Nanobody variants against a Kordia HPt domain-containing protein

Target, an HPt domain-containing protein from Kordia: MQLDSPNLSYIKELADGDAEFEASLIAILKKELPKEKEAFLESIRKQNYQNSAAHVHKIKHKISILGLEKSYDFAIAFEEDLKNDNPEQYDTFLKILQNMEEFLTTI

Starting nanobody, numbered sequentially along the chain: QLQLVESGGGLVQAGGSLRLSCTASGSGWAMGWFRQGPGKEREFVAVIFEYVDFTYYVDSVKGRFTISRDNAKNTLYLQMNSLKSEDTAVYYCAAQLDPRTDNYDYWGKGTRVTVSS

A model of the two together, with the target as the first chain:
Amino acid sequence: MQLDSPNLSYIKELADGDAEFEASLIAILKKELPKEKEAFLESIRKQNYQNSAAHVHKIKHKISILGLEKSYDFAIAFEEDLKNDNPEQYDTFLKILQNMEEFLTTI
Amino acid sequence: QLQLVESGGGLVQAGGSLRLSCTASGSGWAMGWFRQGPGKEREFVAVIFEYVDFTYYVDSVKGRFTISRDNAKNTLYLQMNSLKSEDTAVYYCAAQLDPRTDNYDYWGKGTRVTVSS
Repeated sequence: MQLDSPNLSYIKELADGDAEFEASLIAILKKELPKEKEAFLESIRKQNYQNSAAHVHKIKHKISILGLEKSYDFAIAFEEDLKNDNPEQYDTFLKILQNMEEFLTTI
Repeated sequence: QLQLVESGGGLVQAGGSLRLSCTASGSGWAMGWFRQGPGKEREFVAVIFEYVDFTYYVDSVKGRFTISRDNAKNTLYLQMNSLKSEDTAVYYCAAQLDPRTDNYDYWGKGTRVTVSS
């Protein structure tokens, strides 16, 4: 699957020129994403895929905030896969999370 | 279609408090309050998100207003303390259902707040 790249287009549109709004939202993403990623990874290690789906449900909103339209569509499908006990596309989801974290370190 | 109905507006003396409510017919991804004062354009007041622990306020209300939501009741609140005459406005509830949409797609009809000196 060809993955899209994280960006600030949604955040900038939402902030509408308010630099403090933009910076505050970015700071929250930096704070929350690592914790949510770790919770997701733990759920996968425990093979608790219903709980994994709940974590994907929360994380996909951050995917959308970072302008990742294709990755958001993937996350919707992956959440459903997990509800059916199918973690087969786990590696793709992990790559999406890694791209988001990497992007957040550069801003 | 998401329907939004505001309530809780009224007349209050400066320094007083008021709580606005917005009942929604469903869940919103991002919900916010806007206001339009006499002779002014509509302005942003506050926003709250469902799955990100993020709230944000316009500078003029920071420390005085608190936005909150009760997802079980599909209700958004705005607690307004230390009210000033400049807070006099029609207050609107707004919602964005899908984080991929541009802006707030749904608006209530508004509730009037008048702060007397």

The structures and binding effects described here may be plausible, but all were computed and none measured.

Round 1. F54I, in the binder's CDR2 loop, ranked far worse than the starting design. F54 had rested against the target's helical residues F21, S24, L25 and I28, and isoleucine no longer reached I28. Binder V47 and Y56 also lost contacts, although Y51 gained a backbone hydrogen bond to target K62. A side chain that branches so near its backbone may fit this surface poorly. The start remained the parent.

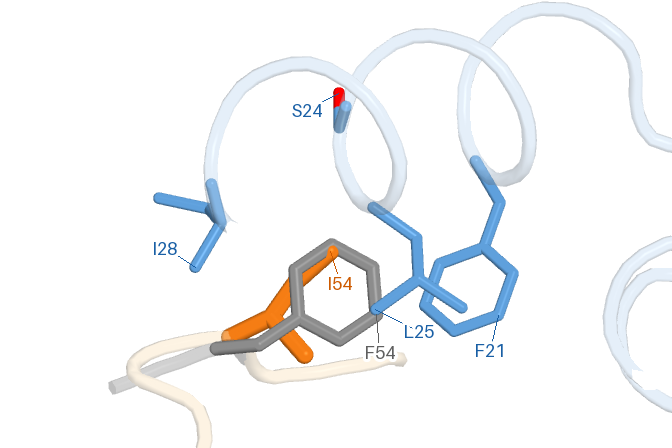
F54I beside target F21, S24, L25 and I28, with the old side chain gray, the new one orange and target residues blue. In every panel, a dashed line is a polar contact in that particular model; only those that persist from model to model count as bonds in the text.

Round 2. With F54Y, the binder was far less likely to bind, by the model. The variant could not be placed reliably on the target, leaving no new contacts to compare. Tyrosine adds only a hydroxyl, which perhaps found neither room nor a partner among target F21, L25 and I28. F54 stayed.

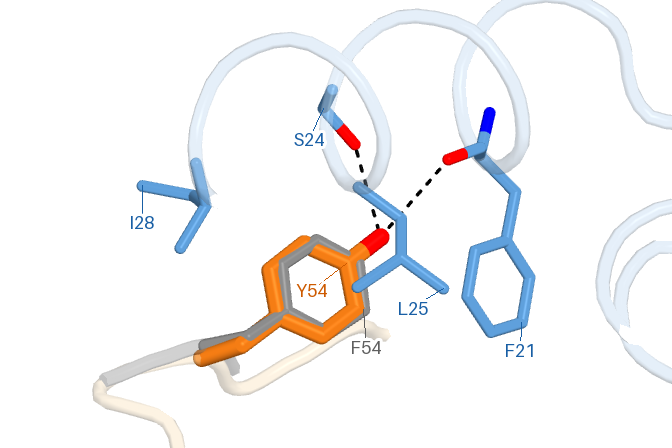
F54Y with target F21, S24, L25 and I28.

Round 3. Q96I, in CDR3, improved predicted binding. Glutamine had hydrogen-bonded to target Y10, whereas isoleucine only grazed target L14, and Y10 bonded to the backbone of binder P99 instead. So little direct contact hardly explains the gain, though isoleucine may have helped the loop settle. This variant became the parent.

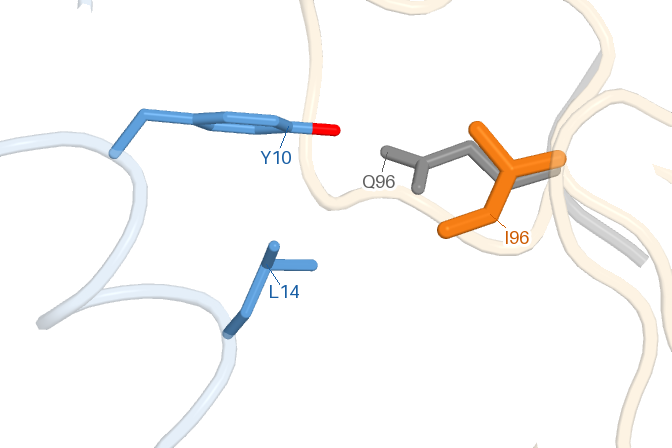
Q96I near target Y10 and L14.

Round 4. The modelled interaction got much weaker with Y56R, at the end of CDR2. Tyrosine had lain against target D18, E20 and F21, hydrogen-bonding to D18 and the F21 backbone. Arginine formed a salt bridge with D18 and still touched F21, but gave up the rest, and the salt bridge from binder K62 to target E20 disappeared too. One new charge pair apparently could not replace that network, and Y56 was retained.

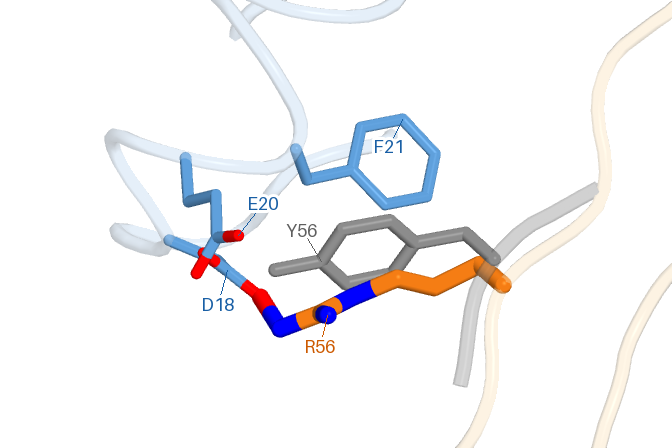
Y56R with target D18, E20 and F21.

Round 5. F54L ranked better than the parent. In that design F54 touched target F21, S24 and L25; leucine exchanged F21 for I28, while binder F49 picked up F21. Farther away, binder P99 gained target H61, and both W29 and P99 lost contact with target Y10. Leucine branches one carbon farther out than isoleucine, which may let it fit this helix more comfortably. F54L was carried forward with Q96I.

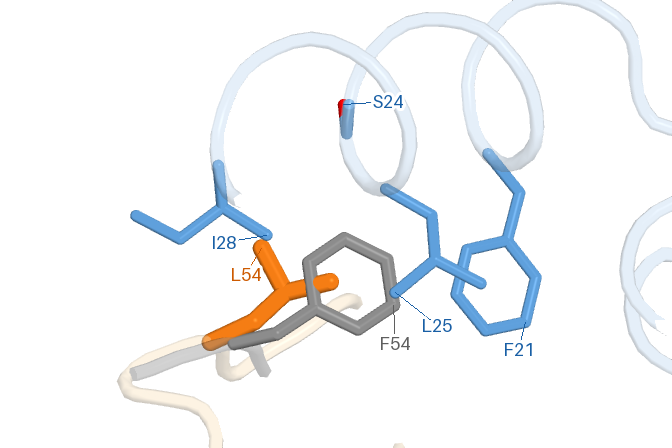
F54L against target F21, S24, L25 and I28.

Round 6. Predicted binding was essentially unchanged by D102N, in CDR3. Aspartate had touched target Y10 and E13, placing two negative charges close together. Asparagine removed that pairing, kept both contacts, reached target L14 and hydrogen-bonded to the Y10 backbone; binder P99 also regained its bond to Y10. The contacts do not explain why this brought no benefit. The parent kept D102.

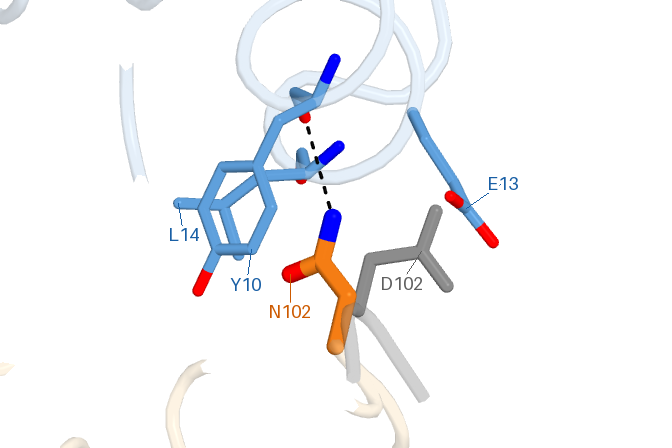
D102N beside target Y10, E13 and L14.

Round 7. L54E was predicted to be very harmful. Leucine had nestled against target S24, L25 and I28, but the glutamate variant gave no dependable model of the complex. Pressing a carboxylate onto a mostly nonpolar patch strips away its water with little in return, a likely reason for the drop. The substitution was discarded.

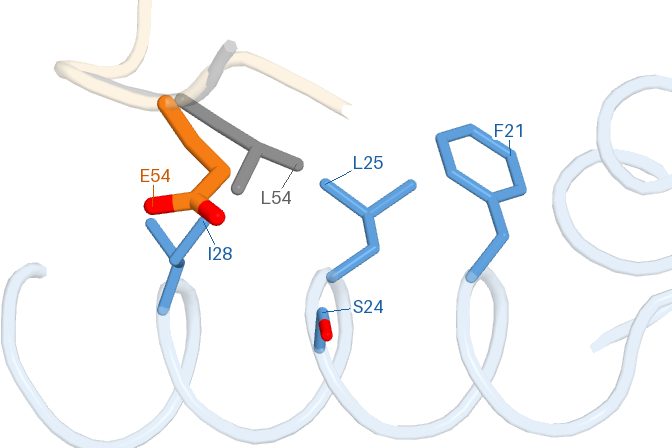
L54E with target F21, S24, L25 and I28.

Round 8. P99G, in the middle of CDR3, ranked about level with the parent. Proline had leaned on target H61 and Y72, with a backbone hydrogen bond to S64. Glycine replaced these with a backbone bond to Y72, and binder W29 gained packing against target Y10. The proline ring therefore seemed dispensable, but with no gain from removing it, P99 stayed.

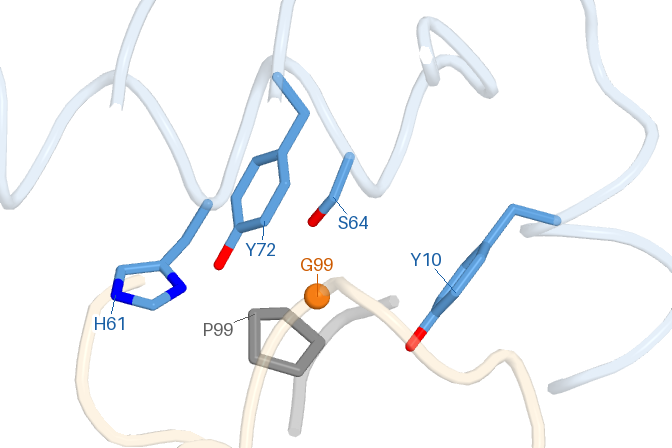
P99G among target Y10, H61, S64 and Y72.

Round 9. I96F sharply reduced predicted binding. Where isoleucine had brushed target L14, phenylalanine found no lasting partner. Binder P99 also lost its hold on target H61, S64 and Y72, while binder D98 took up contact with Y72. The bulky ring probably rearranged CDR3, suggesting that position 96 matters mainly through loop shape. I96 was kept.

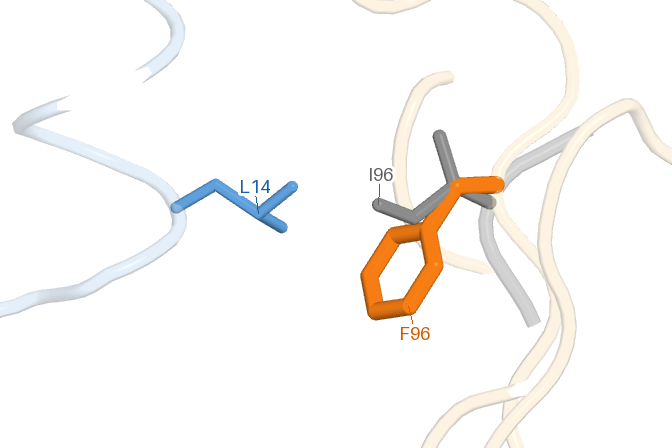
I96F near target L14.

Round 10. W29V, in CDR1, was predicted to be harmless, though no improvement. Tryptophan had hydrogen-bonded to target Y10 and covered H61 and I65. Valine held only H61, and the backbone bond between binder P99 and target S64 was lost. That so small a residue did about as well suggests that tryptophan's bulk gave little net benefit. The parent was unchanged.

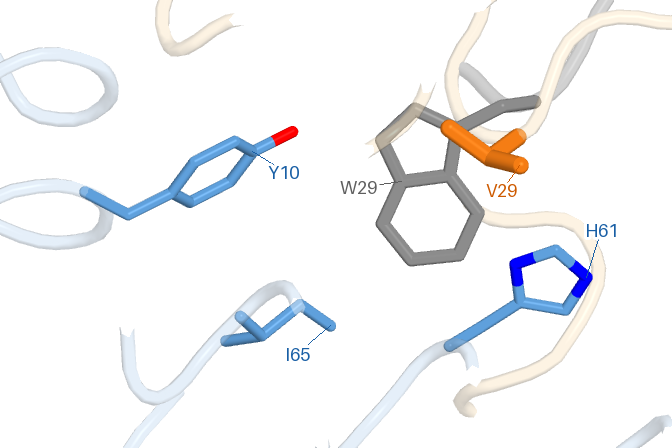
W29V with target Y10, H61 and I65.

Round 11. F49I, in CDR2, made the modelled interaction much weaker. Phenylalanine had spanned target L14 and F21, whereas isoleucine scarcely reached L14. Binder Y51 also let go of target H57, and new contacts from binder W29 and F44 did not compensate. The ring's reach and flat face seem to suit this hydrophobic patch, and F49 remained.

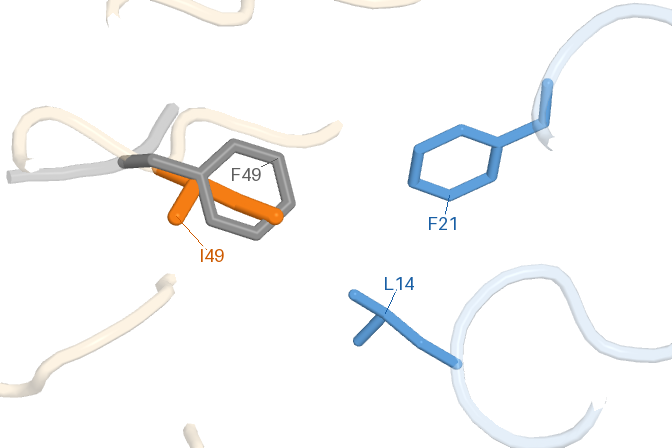
F49I beside target L14 and F21.

Round 12. The CDR2 substitution Y51L ranked far worse. Like tyrosine, leucine touched target K58 and H61 and made a backbone hydrogen bond to target K62. However, it lost both the hydrogen bond and the packing with target H57, and binder P99 slipped off H61. Being shorter and without a hydroxyl, leucine presumably could not engage H57. The parent kept Y51.

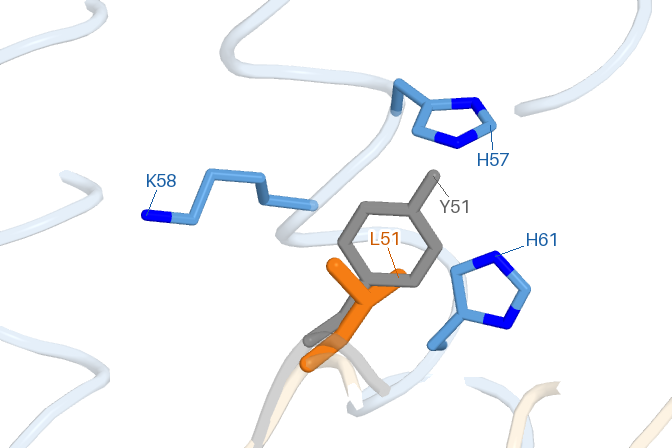
Y51L against target H57, K58 and H61.

Round 13. By the model, L54V left the nanobody far less likely to bind. No trustworthy arrangement emerged to compare with leucine's contacts at target S24, L25 and I28. Valine shares isoleucine's branch at the beta carbon and is shorter still, so the two results suggest that being hydrophobic is not enough here without a suitable shape. L54 stayed.

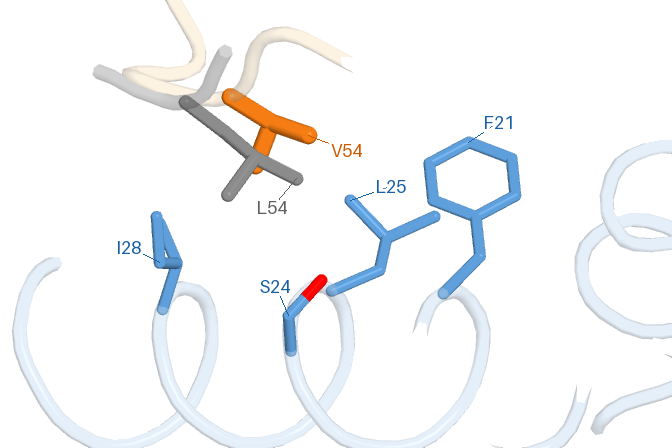
L54V with target F21, S24, L25 and I28.

Round 14. The modelled interaction got stronger with W29H. Histidine preserved tryptophan's hydrogen bond to target Y10 and its packing against H61 and I65, and added a hydrogen bond to H61. Binder F49 also reached target L25. A compact polar ring may satisfy both hydrogen-bonding partners more easily than tryptophan, while valine's side chain can bond to neither. W29H joined Q96I and F54L in the parent.

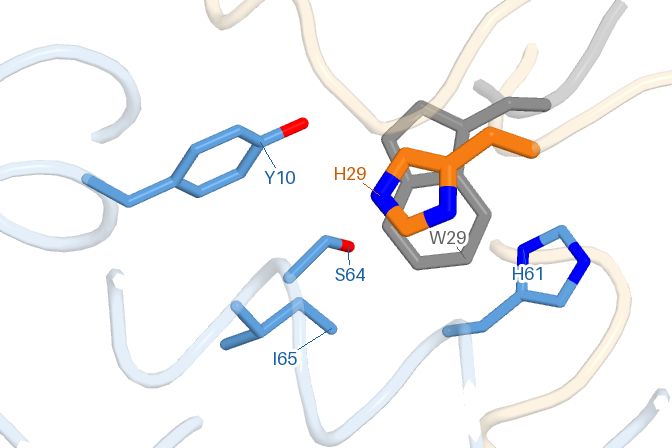
W29H among target Y10, H61, S64 and I65.

Round 15. Predicted binding was reduced by Y56P. Proline still touched target F21, as binder F44 now did, but tyrosine's packing against D18 and E20 was gone, along with its hydrogen bonds to D18 and the F21 backbone. As with arginine, the likely cost was losing a side chain that served all of these partners. Y56 was retained.

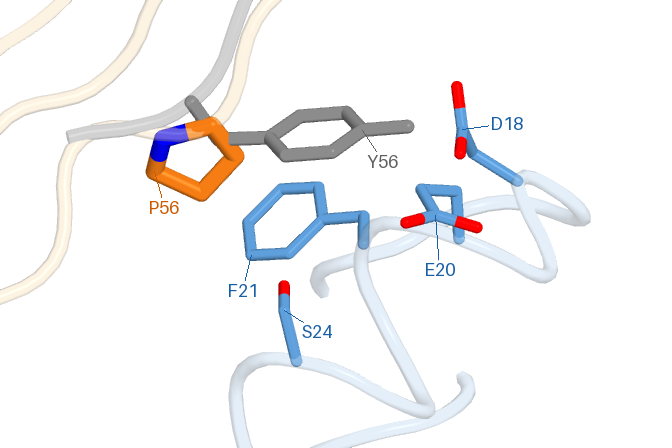
Y56P beside target D18, E20, F21 and S24.

Round 16. V52K, in CDR2, ranked far worse than the parent. Valine had sat against target I28 and K62, and with lysine the binder's placement became uncertain. A long, positive side chain may have been crowded by I28 or repelled by target K62, despite acidic residues nearby. The substitution was not kept.

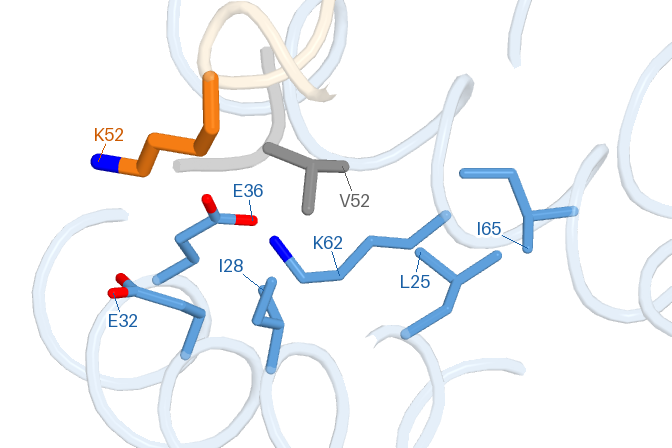
V52K with target L25, I28, E32, E36, K62 and I65.

The best design came from round 14. It combined W29H, F54L and Q96I, ranked far better than the start and had a confidently predicted interface.

Final nanobody: QLQLVESGGGLVQAGGSLRLSCTASGSGHAMGWFRQGPGKEREFVAVIFEYVDLTYYVDSVKGRFTISRDNAKNTLYLQMNSLKSEDTAVYYCAAILDPRTDNYDYWGKGTRVTVSS

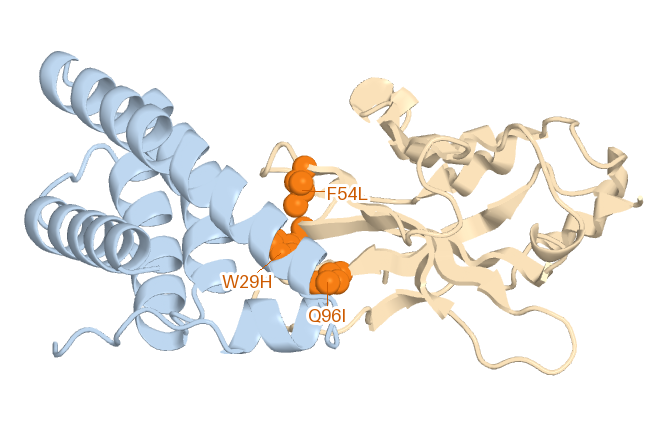
The final complex, with the target pale blue, the binder pale orange and side chains that differ from the start as orange spheres.

For this target, the predictions favor a closely fitted, nonpolar CDR2 surface over target L14, F21, L25 and I28. On the binder, that means phenylalanine at 49, valine rather than lysine at 52, and leucine at 54, with phenylalanine second. Beta-branched, hydroxyl-bearing or acidic replacements at 54 are best avoided.

Around that patch, they favor rings that both pack and hydrogen-bond: binder Y51 at target H57, binder Y56 at target D18 and F21, and binder H29 at target Y10 and H61. Giving up either tyrosine was predicted to be costly, even when a salt bridge came in exchange.

In CDR3, the predictions prefer isoleucine at 96 to glutamine and strongly disfavor phenylalanine. Positions 99 and 102 look more forgiving, each on the evidence of a single substitution, and removing the like charge next to target E13 offered no predicted gain.